Q: The target is bacterial isopentenyl-diphosphate delta-isomerase: MEHVVLVDDYNKVLGTAPKDTVHTTDTPLHRGFSLFVFNRDKELLVTRRAYTKKTFPGKWTNTVCGHPQLNEAPEAAALRRLKDELGMTAGSVRVVAPYRYKVADIHGILENEICPILVGYANDDPHPNIAEVGQWKWMPWREFLTETANLPDEYSPWCIEEAVILQSTYFRK

The starting minibinder is: MPDDKIKKFDEAIKGYKENNDEANIEDLMKIFLEFRDEINSVDDEVDDDTRDEYRQKLRQMAVAIILVDIKQ

The two are predicted to dock like this:
């Protein structure tokens, strides 16, 4: 059974919970990740959440998000979910910045994650799992930033916040 | 206090517009990250409406920073 890893504020493991029941109006802090995949032309793979997703259906977002399993490094979790959701693998997957968020959807269901930002690289197009991903496109990074600023309601709130962090730390050096 | 960071951010944005100076992104990012950390620290102490307002303001700060950055 798929699970999430419950943690304290210092990312110390407290236990696990079933993934399918953990999200409520009072979701405990748990581990996540956010992966941004770029190709050789420095375009981001941007994906649209399937309309059947429980939270934020139909929103555009970074390449893939997910939940590490117990004893699973965030890089390994990102590669696993990239394969499961998009039929892809990526190279050089690594954590590039910390991130944490707590946000409720329109139904009051809470996301509550220590959710490091990862970057990876791939040049092949995805083969999406339509239960997870409804659309995808490669976007030049500056066009992605421009669109999140002009159409923020079309994007997940975490990807906008994560994009500004990446722009200011990872890409502006 | 989170409201102090909102005011500080709004003043920094006004200063950027008047000076037309690209140096303000680093200042804006510092306020953004301090606000994020502060709202996360009081998250369990505020009601749901206040939490939602703070998260919405954080997203608005991110959008504002992006808009400043792409004009450069």
């Amino acid at each position: 059974m798929e699970h999430v890893v419950l943690v304290d504020d210092y990312n110390k493991v407290l236990g696990t919970a079933p993934k399918d029941t953990v999200h409520t109006t009072d979701t405990p802090l748990h581990r996540g990740f956010s992966l941004f995949v770029f190709n050789r032309d420095k375009e981001l793979l941007v994906t649209r959440r399937a309309y059947t997703k429980k939270t934020f259906p139909g929103k555009w977002t970074n390449t893939v998000c997910g939940h590490p399993q117990l004893n699973e490094a965030p890089e390994a979790a990102a590669l696993r979910r990239l394969k499961d959701e998009l039929g892809m693998t990526a190279g050089s997957v690594r954590v590039v910045a910390p991130y944490r968020y707590k946000v409720a959807d329109i139904h009051g269901i809470l996301e509550n994650e220590i959710c490091p930002i990862l970057v990876g690289y791939a040049n092949d197009d995805p083969h999406p799992n339509i239960a997870e991903v409804g659309q995808w496109k490669w976007m030049p990074w500056r066009e992605f930033l421009t669109e999140t600023a002009n159409l923020p309601d079309e994007y997940s709130p975490w990807c906008i916040e994560e994009a500004v962090i990446l722009q200011s730390t990872y890409f502006r050096k | 206090m989170p409201d102090d960071k909102i005011k500080k951010f709004d003043e920094a944005i006004k200063g950027y517009k008047e000076n037309n100076d690209e140096a303000n992104i680093e200042d804006l990012m510092k306020i953004f990250l301090e606000f994020r950390d502060e709202i996360n620290s009081v998250d369990d102490e505020v009601d749901d409406d206040t939490r939602d307002e703070y998260r919405q303001k954080l997203r608005q700060m991110a959008v504002a920073i992006i808009l400043v950055d792409i004009k450069q």

A: Every structure and binding outcome discussed here is a computational prediction, not a measurement.

Q: What happens with the binder swaps arginine 55 to tyrosine and isoleucine 70 to glutamate, both in helix 3?

A: Together they are predicted to destabilize the complex. Position 55 trades a salt bridge with the target's Glu161 for a hydrogen bond to the backbone of its Lys102. Glu70 hydrogen-bonds to target Thr146, but gives up isoleucine's packing there and a backbone hydrogen bond to Arg142. Either swap could be responsible, and neither is kept.

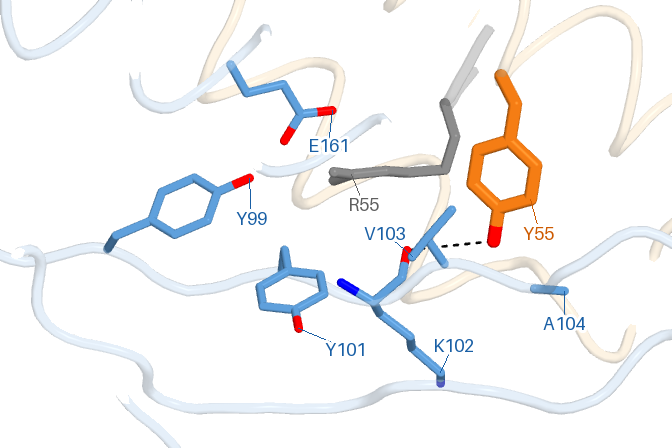
Arginine 55 to tyrosine near target Lys102 and Glu161, with the old side chain gray, the new one orange and target residues blue. Here and below, any dashes link polar atoms that lie close in one sampled model; the text goes by what most predictions agree on, which may be fewer bonds.

Q: And aspartate 44 to glutamine, in helix 2?

A: Predicted stability is about the same, so the parent stays. Asp44 forms a salt bridge with the target's Lys102, whereas Gln44 has no lasting contact. That bridge seems dispensable, perhaps because binder Asp43 pairs with the same lysine.

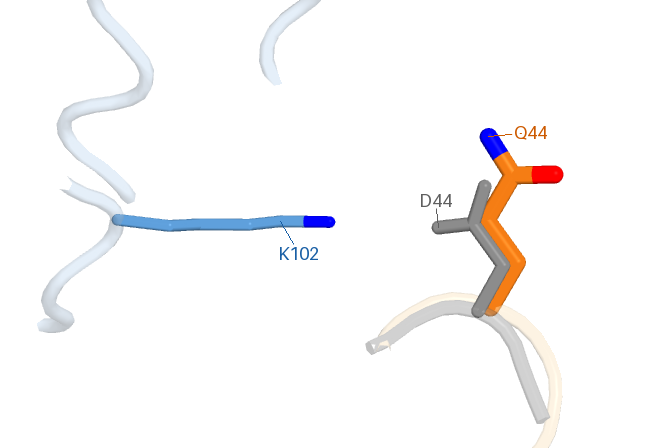
Aspartate 44 to glutamine, with target Lys102.

Q: What about isoleucine 66 to arginine, in helix 3?

A: This swap is predicted to destabilize the complex severely. Ile66 rests against the target's Leu145, Ala149 and Val164, a hydrophobic patch that probably cannot accommodate a long, charged side chain. The mutant has no reliably modelled binding position and is dropped.

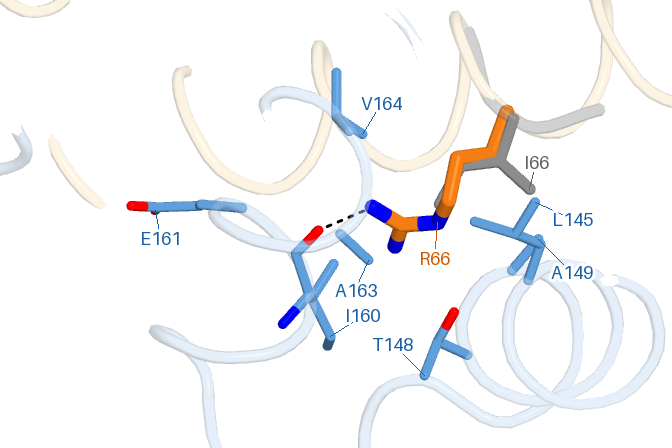
Isoleucine 66 to arginine, with target Leu145, Ala149 and Val164.

Q: One turn earlier, how does alanine 62 to glutamine fare?

A: A large destabilization is predicted, and the alanine stays. Ala62 lies against the target's Val164, while the mutant cannot be placed with confidence. The helices probably approach too closely here for a larger, polar side chain.

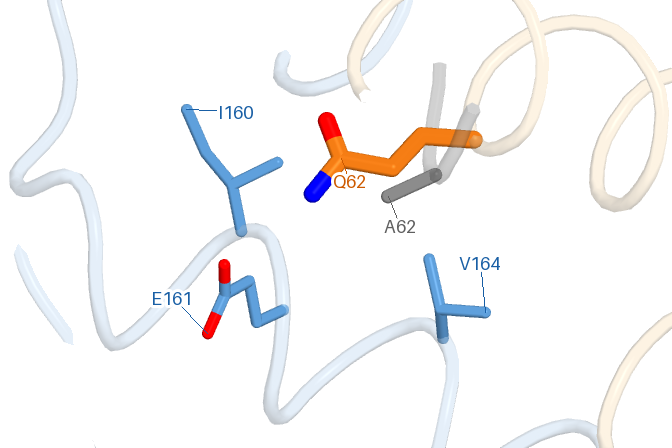
Alanine 62 to glutamine, with target Ile160, Glu161 and Val164.

Q: What does leucine 58 to tyrosine do on that helix?

A: It is predicted to destabilize the complex, so the leucine remains. Both side chains lean on the target's Glu161, and the contacts leave the difference unexplained. The rigid ring may simply fit less well.

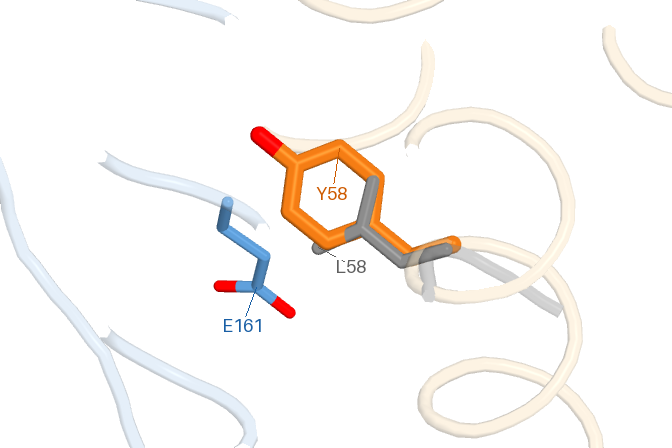
Leucine 58 to tyrosine, with target Glu161.

Q: In helix 2, what about phenylalanine 32 to glycine?

A: The complex is predicted to be strongly destabilized, and the swap is discarded. Phe32 covers the target's Glu161 and Val164, and glycine keeps no persistent contact. Removing the ring likely leaves a gap, and glycine also tends to loosen helices.

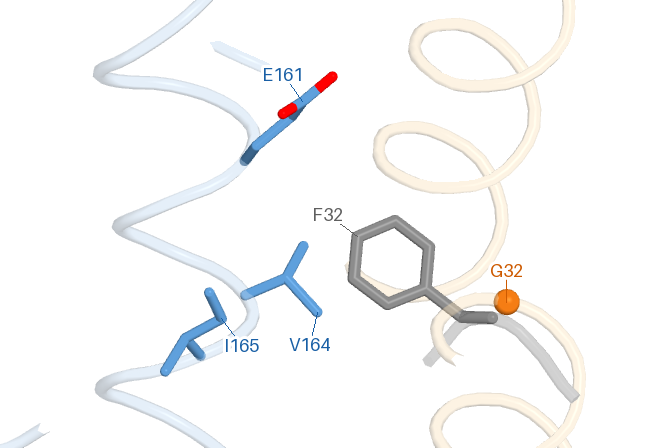
Phenylalanine 32 to glycine, with target Glu161, Val164 and Ile165.

Q: How does isoleucine 70 to valine compare with the parent?

A: It is predicted to stabilize the complex, and this mutant becomes the parent. Ile70 packs against the target's Thr146 and makes a backbone hydrogen bond to its Arg142; valine only grazes those residues and Leu145. Binder Asp43 also loses its bridge to target Lys102. These contacts do not explain the gain, though a shorter side chain may let the helix end settle more easily.

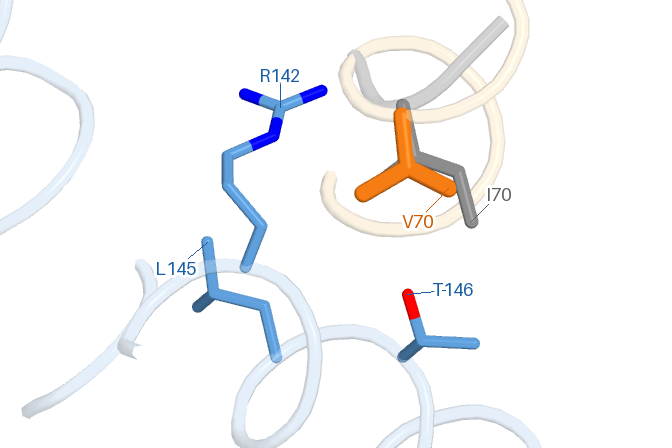
Isoleucine 70 to valine, with target Arg142, Leu145 and Thr146.

Q: What about arginine 36 to histidine, in helix 2, with arginine 59 to leucine, in helix 3?

A: The pair is predicted to stabilize the complex, and both swaps carry forward. Arg36 hardly reaches the target, whereas His36 sits against its Tyr99 and hydrogen-bonds to the backbone of its Arg100. Leu59 gives up arginine's salt bridge with target Asp153 but still meets Pro157 and Ile160, a nonpolar surface that plausibly suits leucine.

Nearby, binder Asp43 replaces Asp44 as the partner of target Lys102, and binder Arg55 shifts from the target's Glu161 to that lysine's backbone. Neither swap can be credited alone.

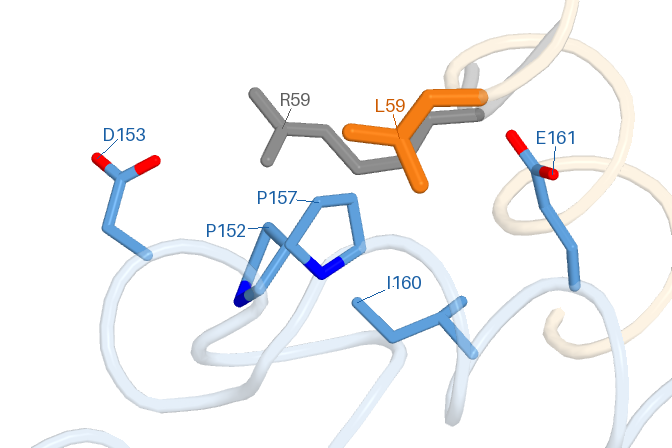
Arginine 59 to leucine, with target Asp153, Pro157 and Ile160.

Q: Does arginine 55 to lysine make a difference?

A: Predicted stability barely moves, and the arginine stays. Lysine keeps the hydrogen bond to the backbone of the target's Lys102, though not the packing against that residue. Either long, positive side chain seems adequate.

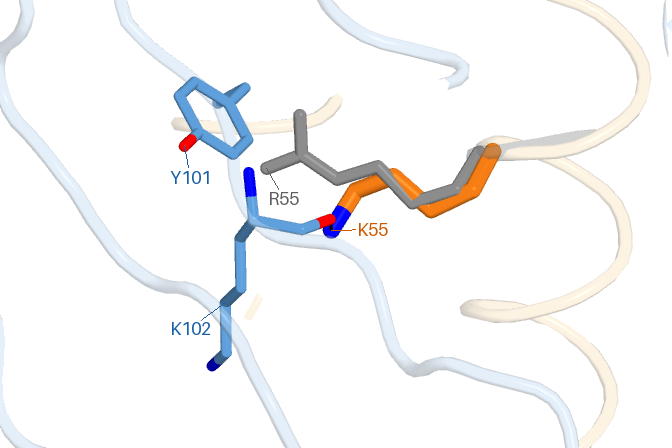
Arginine 55 to lysine, with target Tyr101 and Lys102.

Q: And methionine 29 to glutamate, in helix 2?

A: This mutant is predicted to stabilize the complex and takes over as the parent. Met29 touches the target's Val164, Ile165 and Ser168. Glutamate keeps the Ser168 contact and adds a salt bridge with target Arg172, which probably outweighs the lost hydrophobic packing. Binder His36 and Asn40 also settle against target Arg100.

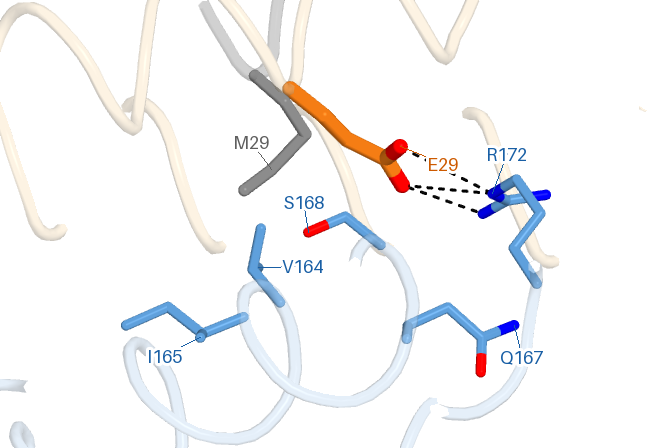
Methionine 29 to glutamate, with target Val164, Ser168 and Arg172.

Q: What comes of leucine 58 to alanine?

A: The swap is predicted to destabilize the complex and is not kept. Alanine scarcely reaches the target's Glu161, against which leucine packs, and binder Asp43 loses its bridge to target Lys102. Since tyrosine also fares worse, this spot seems to prefer a medium-sized aliphatic side chain.

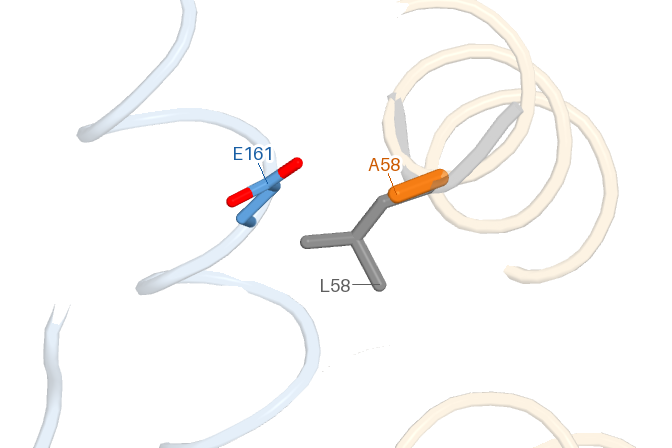
Leucine 58 to alanine, with target Glu161.

Q: How about aspartate 43 to glutamine, in helix 2?

A: The complex is predicted to be about as stable as before, so the parent stands. Gln43 touches the target's Lys102 without the salt bridge, and binder Asp44 forms one instead. The neighboring aspartates appear able to cover for each other.

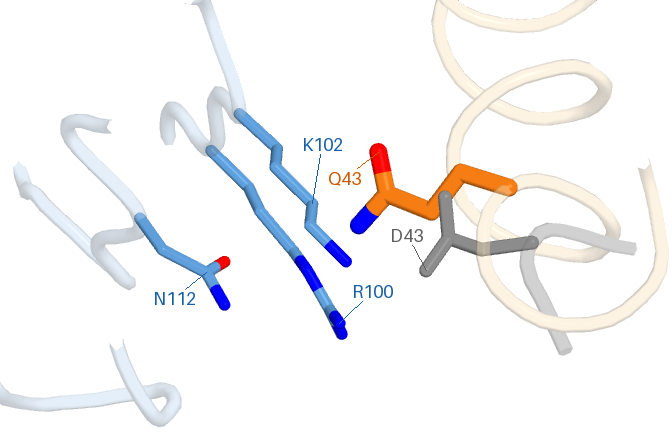
Aspartate 43 to glutamine, with target Arg100, Lys102 and Asn112.

Q: What does valine 63 to phenylalanine do in helix 3?

A: Destabilization is predicted, and the valine stays. Val63 fits against the target's Ala149 and Pro152; the ring keeps Pro152 but exchanges Ala149 for Ile160. More distant contacts go too, including that of binder His36 with the target's Arg100, suggesting that the extra bulk nudges the binder out of place.

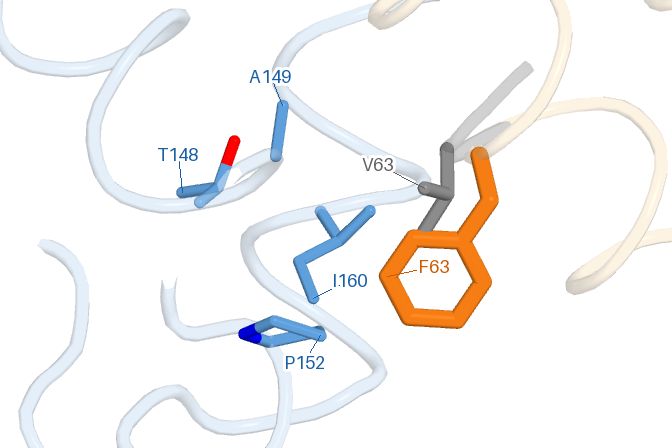
Valine 63 to phenylalanine, with target Ala149, Pro152 and Ile160.

Q: And aspartate 48 to lysine, early in helix 3?

A: Essentially no change in stability is predicted, and the swap is left out. Neither side chain stays in touch with the target, which is probably why reversing the charge matters so little.

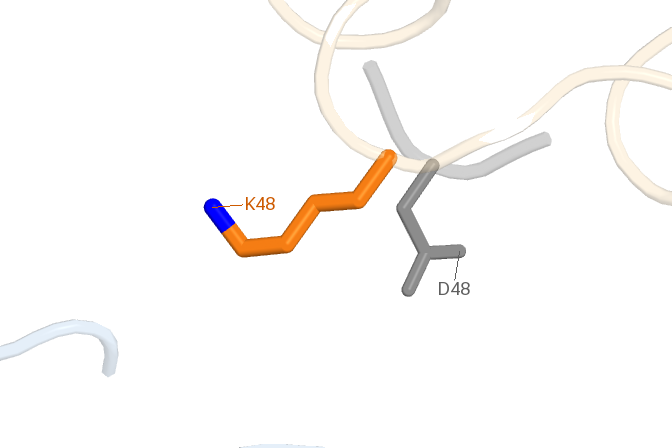
Aspartate 48 to lysine, with no target residue near enough to draw.

Q: What about isoleucine 25 to glutamate together with glutamate 29 to tyrosine, in helix 2?

A: The combination is predicted to destabilize the complex, so neither is adopted. Glu25 forms a salt bridge with the target's Arg172, where isoleucine only packs. Tyr29 surrenders its position's bridge to that arginine and lies along target Val164, Gln167 and Ser168. Binder Phe32 and Val63 also lose contact with target Ile165 and Pro152, respectively. The relocated bridge may be a poor substitute, or the ring may intrude; the effects cannot be separated.

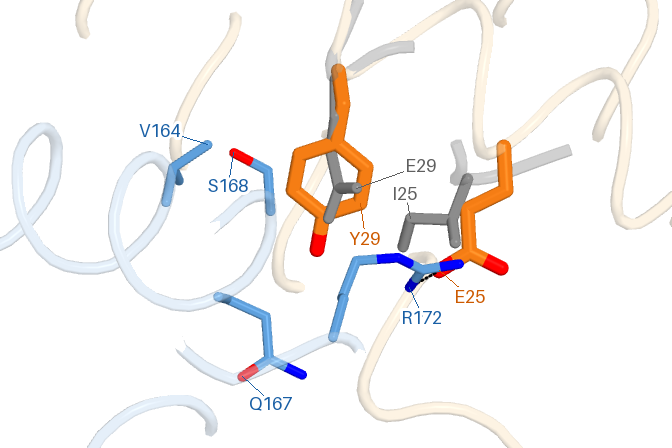
Isoleucine 25 to glutamate and glutamate 29 to tyrosine, with target Val164, Gln167, Ser168 and Arg172.

Q: How does leucine 33 to phenylalanine fare alongside aspartate 43 to glutamine, on the same helix?

A: Predicted stability stays roughly level, and the parent is retained. Phe33 presses against the target's Ile165, Ser168 and Thr169, which leucine only brushes, while binder Phe32 loses its contact with Ile165. Gln43 again leaves the bridge with target Lys102 to Asp44. Since that swap is neutral alone, the larger residue at 33 seems to add little.

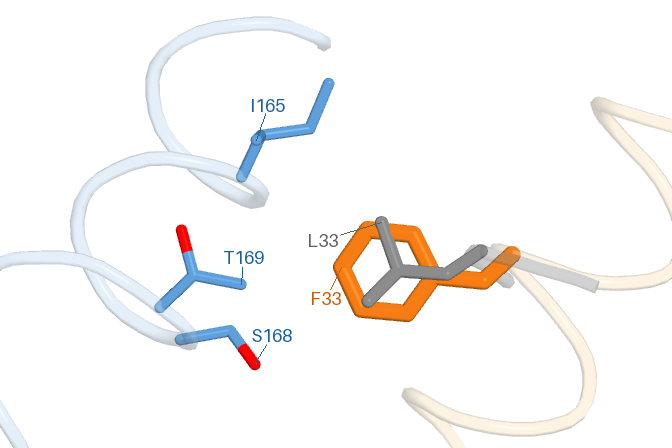
Leucine 33 to phenylalanine, with target Ile165, Ser168 and Thr169.

Q: What about leucine 59 to valine?

A: This is predicted to destabilize the complex, so leucine stays. Valine still meets the target's Pro157 and Ile160, although binder Val70 slips off target Leu145. Being shorter and less suited to helices, valine may fill the site less well, but the contacts alone do not settle it.

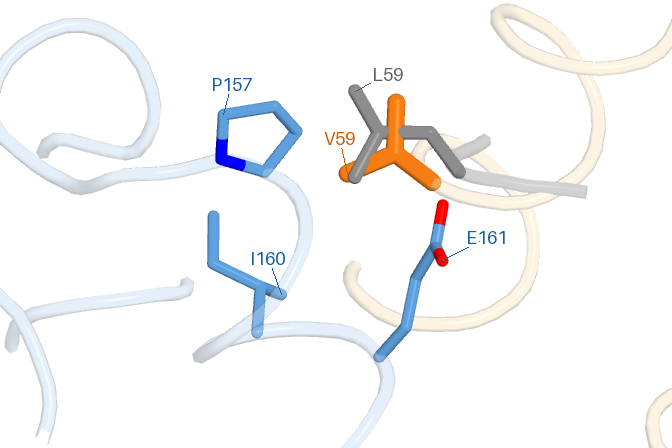
Leucine 59 to valine, with target Pro157, Ile160 and Glu161.

Q: And phenylalanine 32 to aspartate?

A: The swap is predicted to destabilize the complex greatly and is rejected. Phe32 spans the target's Glu161, Val164 and Ile165, and without it no dependable binding arrangement emerges. Aspartate would put a negative charge beside Glu161 and a hydrophobic surface. As with glycine, losing the ring is probably costly in itself.

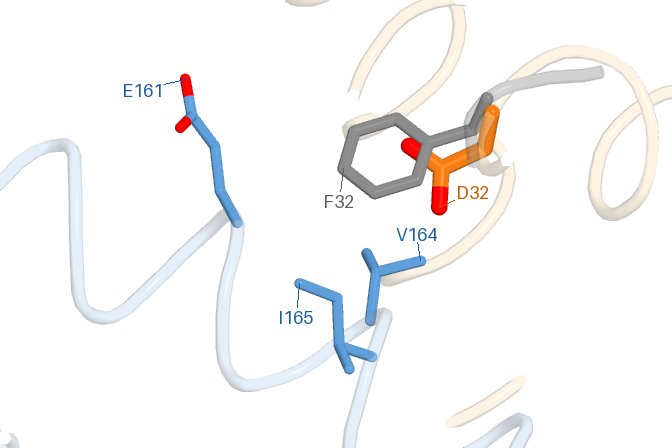
Phenylalanine 32 to aspartate, overlaid on the parent's pose, with target Glu161, Val164 and Ile165.

Q: Which design comes out best overall?

A: The one combining methionine 29 to glutamate, arginine 36 to histidine, arginine 59 to leucine and isoleucine 70 to valine. Its interface is modelled with confidence, and its complex is predicted to be far more stable than the starting one.

Its sequence is: MPDDKIKKFDEAIKGYKENNDEANIEDLEKIFLEFHDEINSVDDEVDDDTRDEYRQKLLQMAVAIILVDVKQ

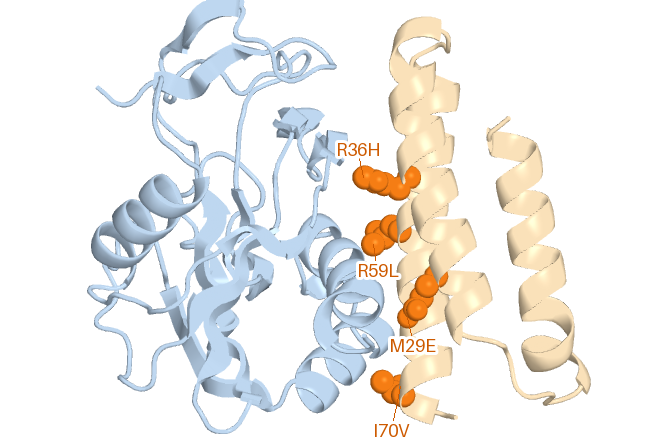
The whole final complex, with the target pale blue, the binder pale orange and side chains that differ from the start as orange spheres.

Q: So what does this target want from a binder?

A: The predictions favor a closely fitted hydrophobic core across binder helices 2 and 3. It has an aromatic ring at 32 over the target's Glu161, Val164 and Ile165, a small residue at 62, and a branched nonpolar one at 66 against the target's Leu145, Ala149 and Val164. Leucine suits 58 and 59, and compact valine suits 63 and 70.

At the rim, they favor glutamate at 29 facing target Arg172. Histidine at 36 beside target Tyr99 and Arg100 also looks useful, though its evidence is shared with Leu59. Position 55 accepts arginine or lysine, either aspartate at 43 or 44 can serve target Lys102, and 33 and 48 appear tolerant.

They disfavor charge at 32 or 66, removing the ring at 32, enlarging 58, 62 or 63, and trimming the leucines at 58 or 59. Added contacts alone are no guarantee of stronger predicted binding.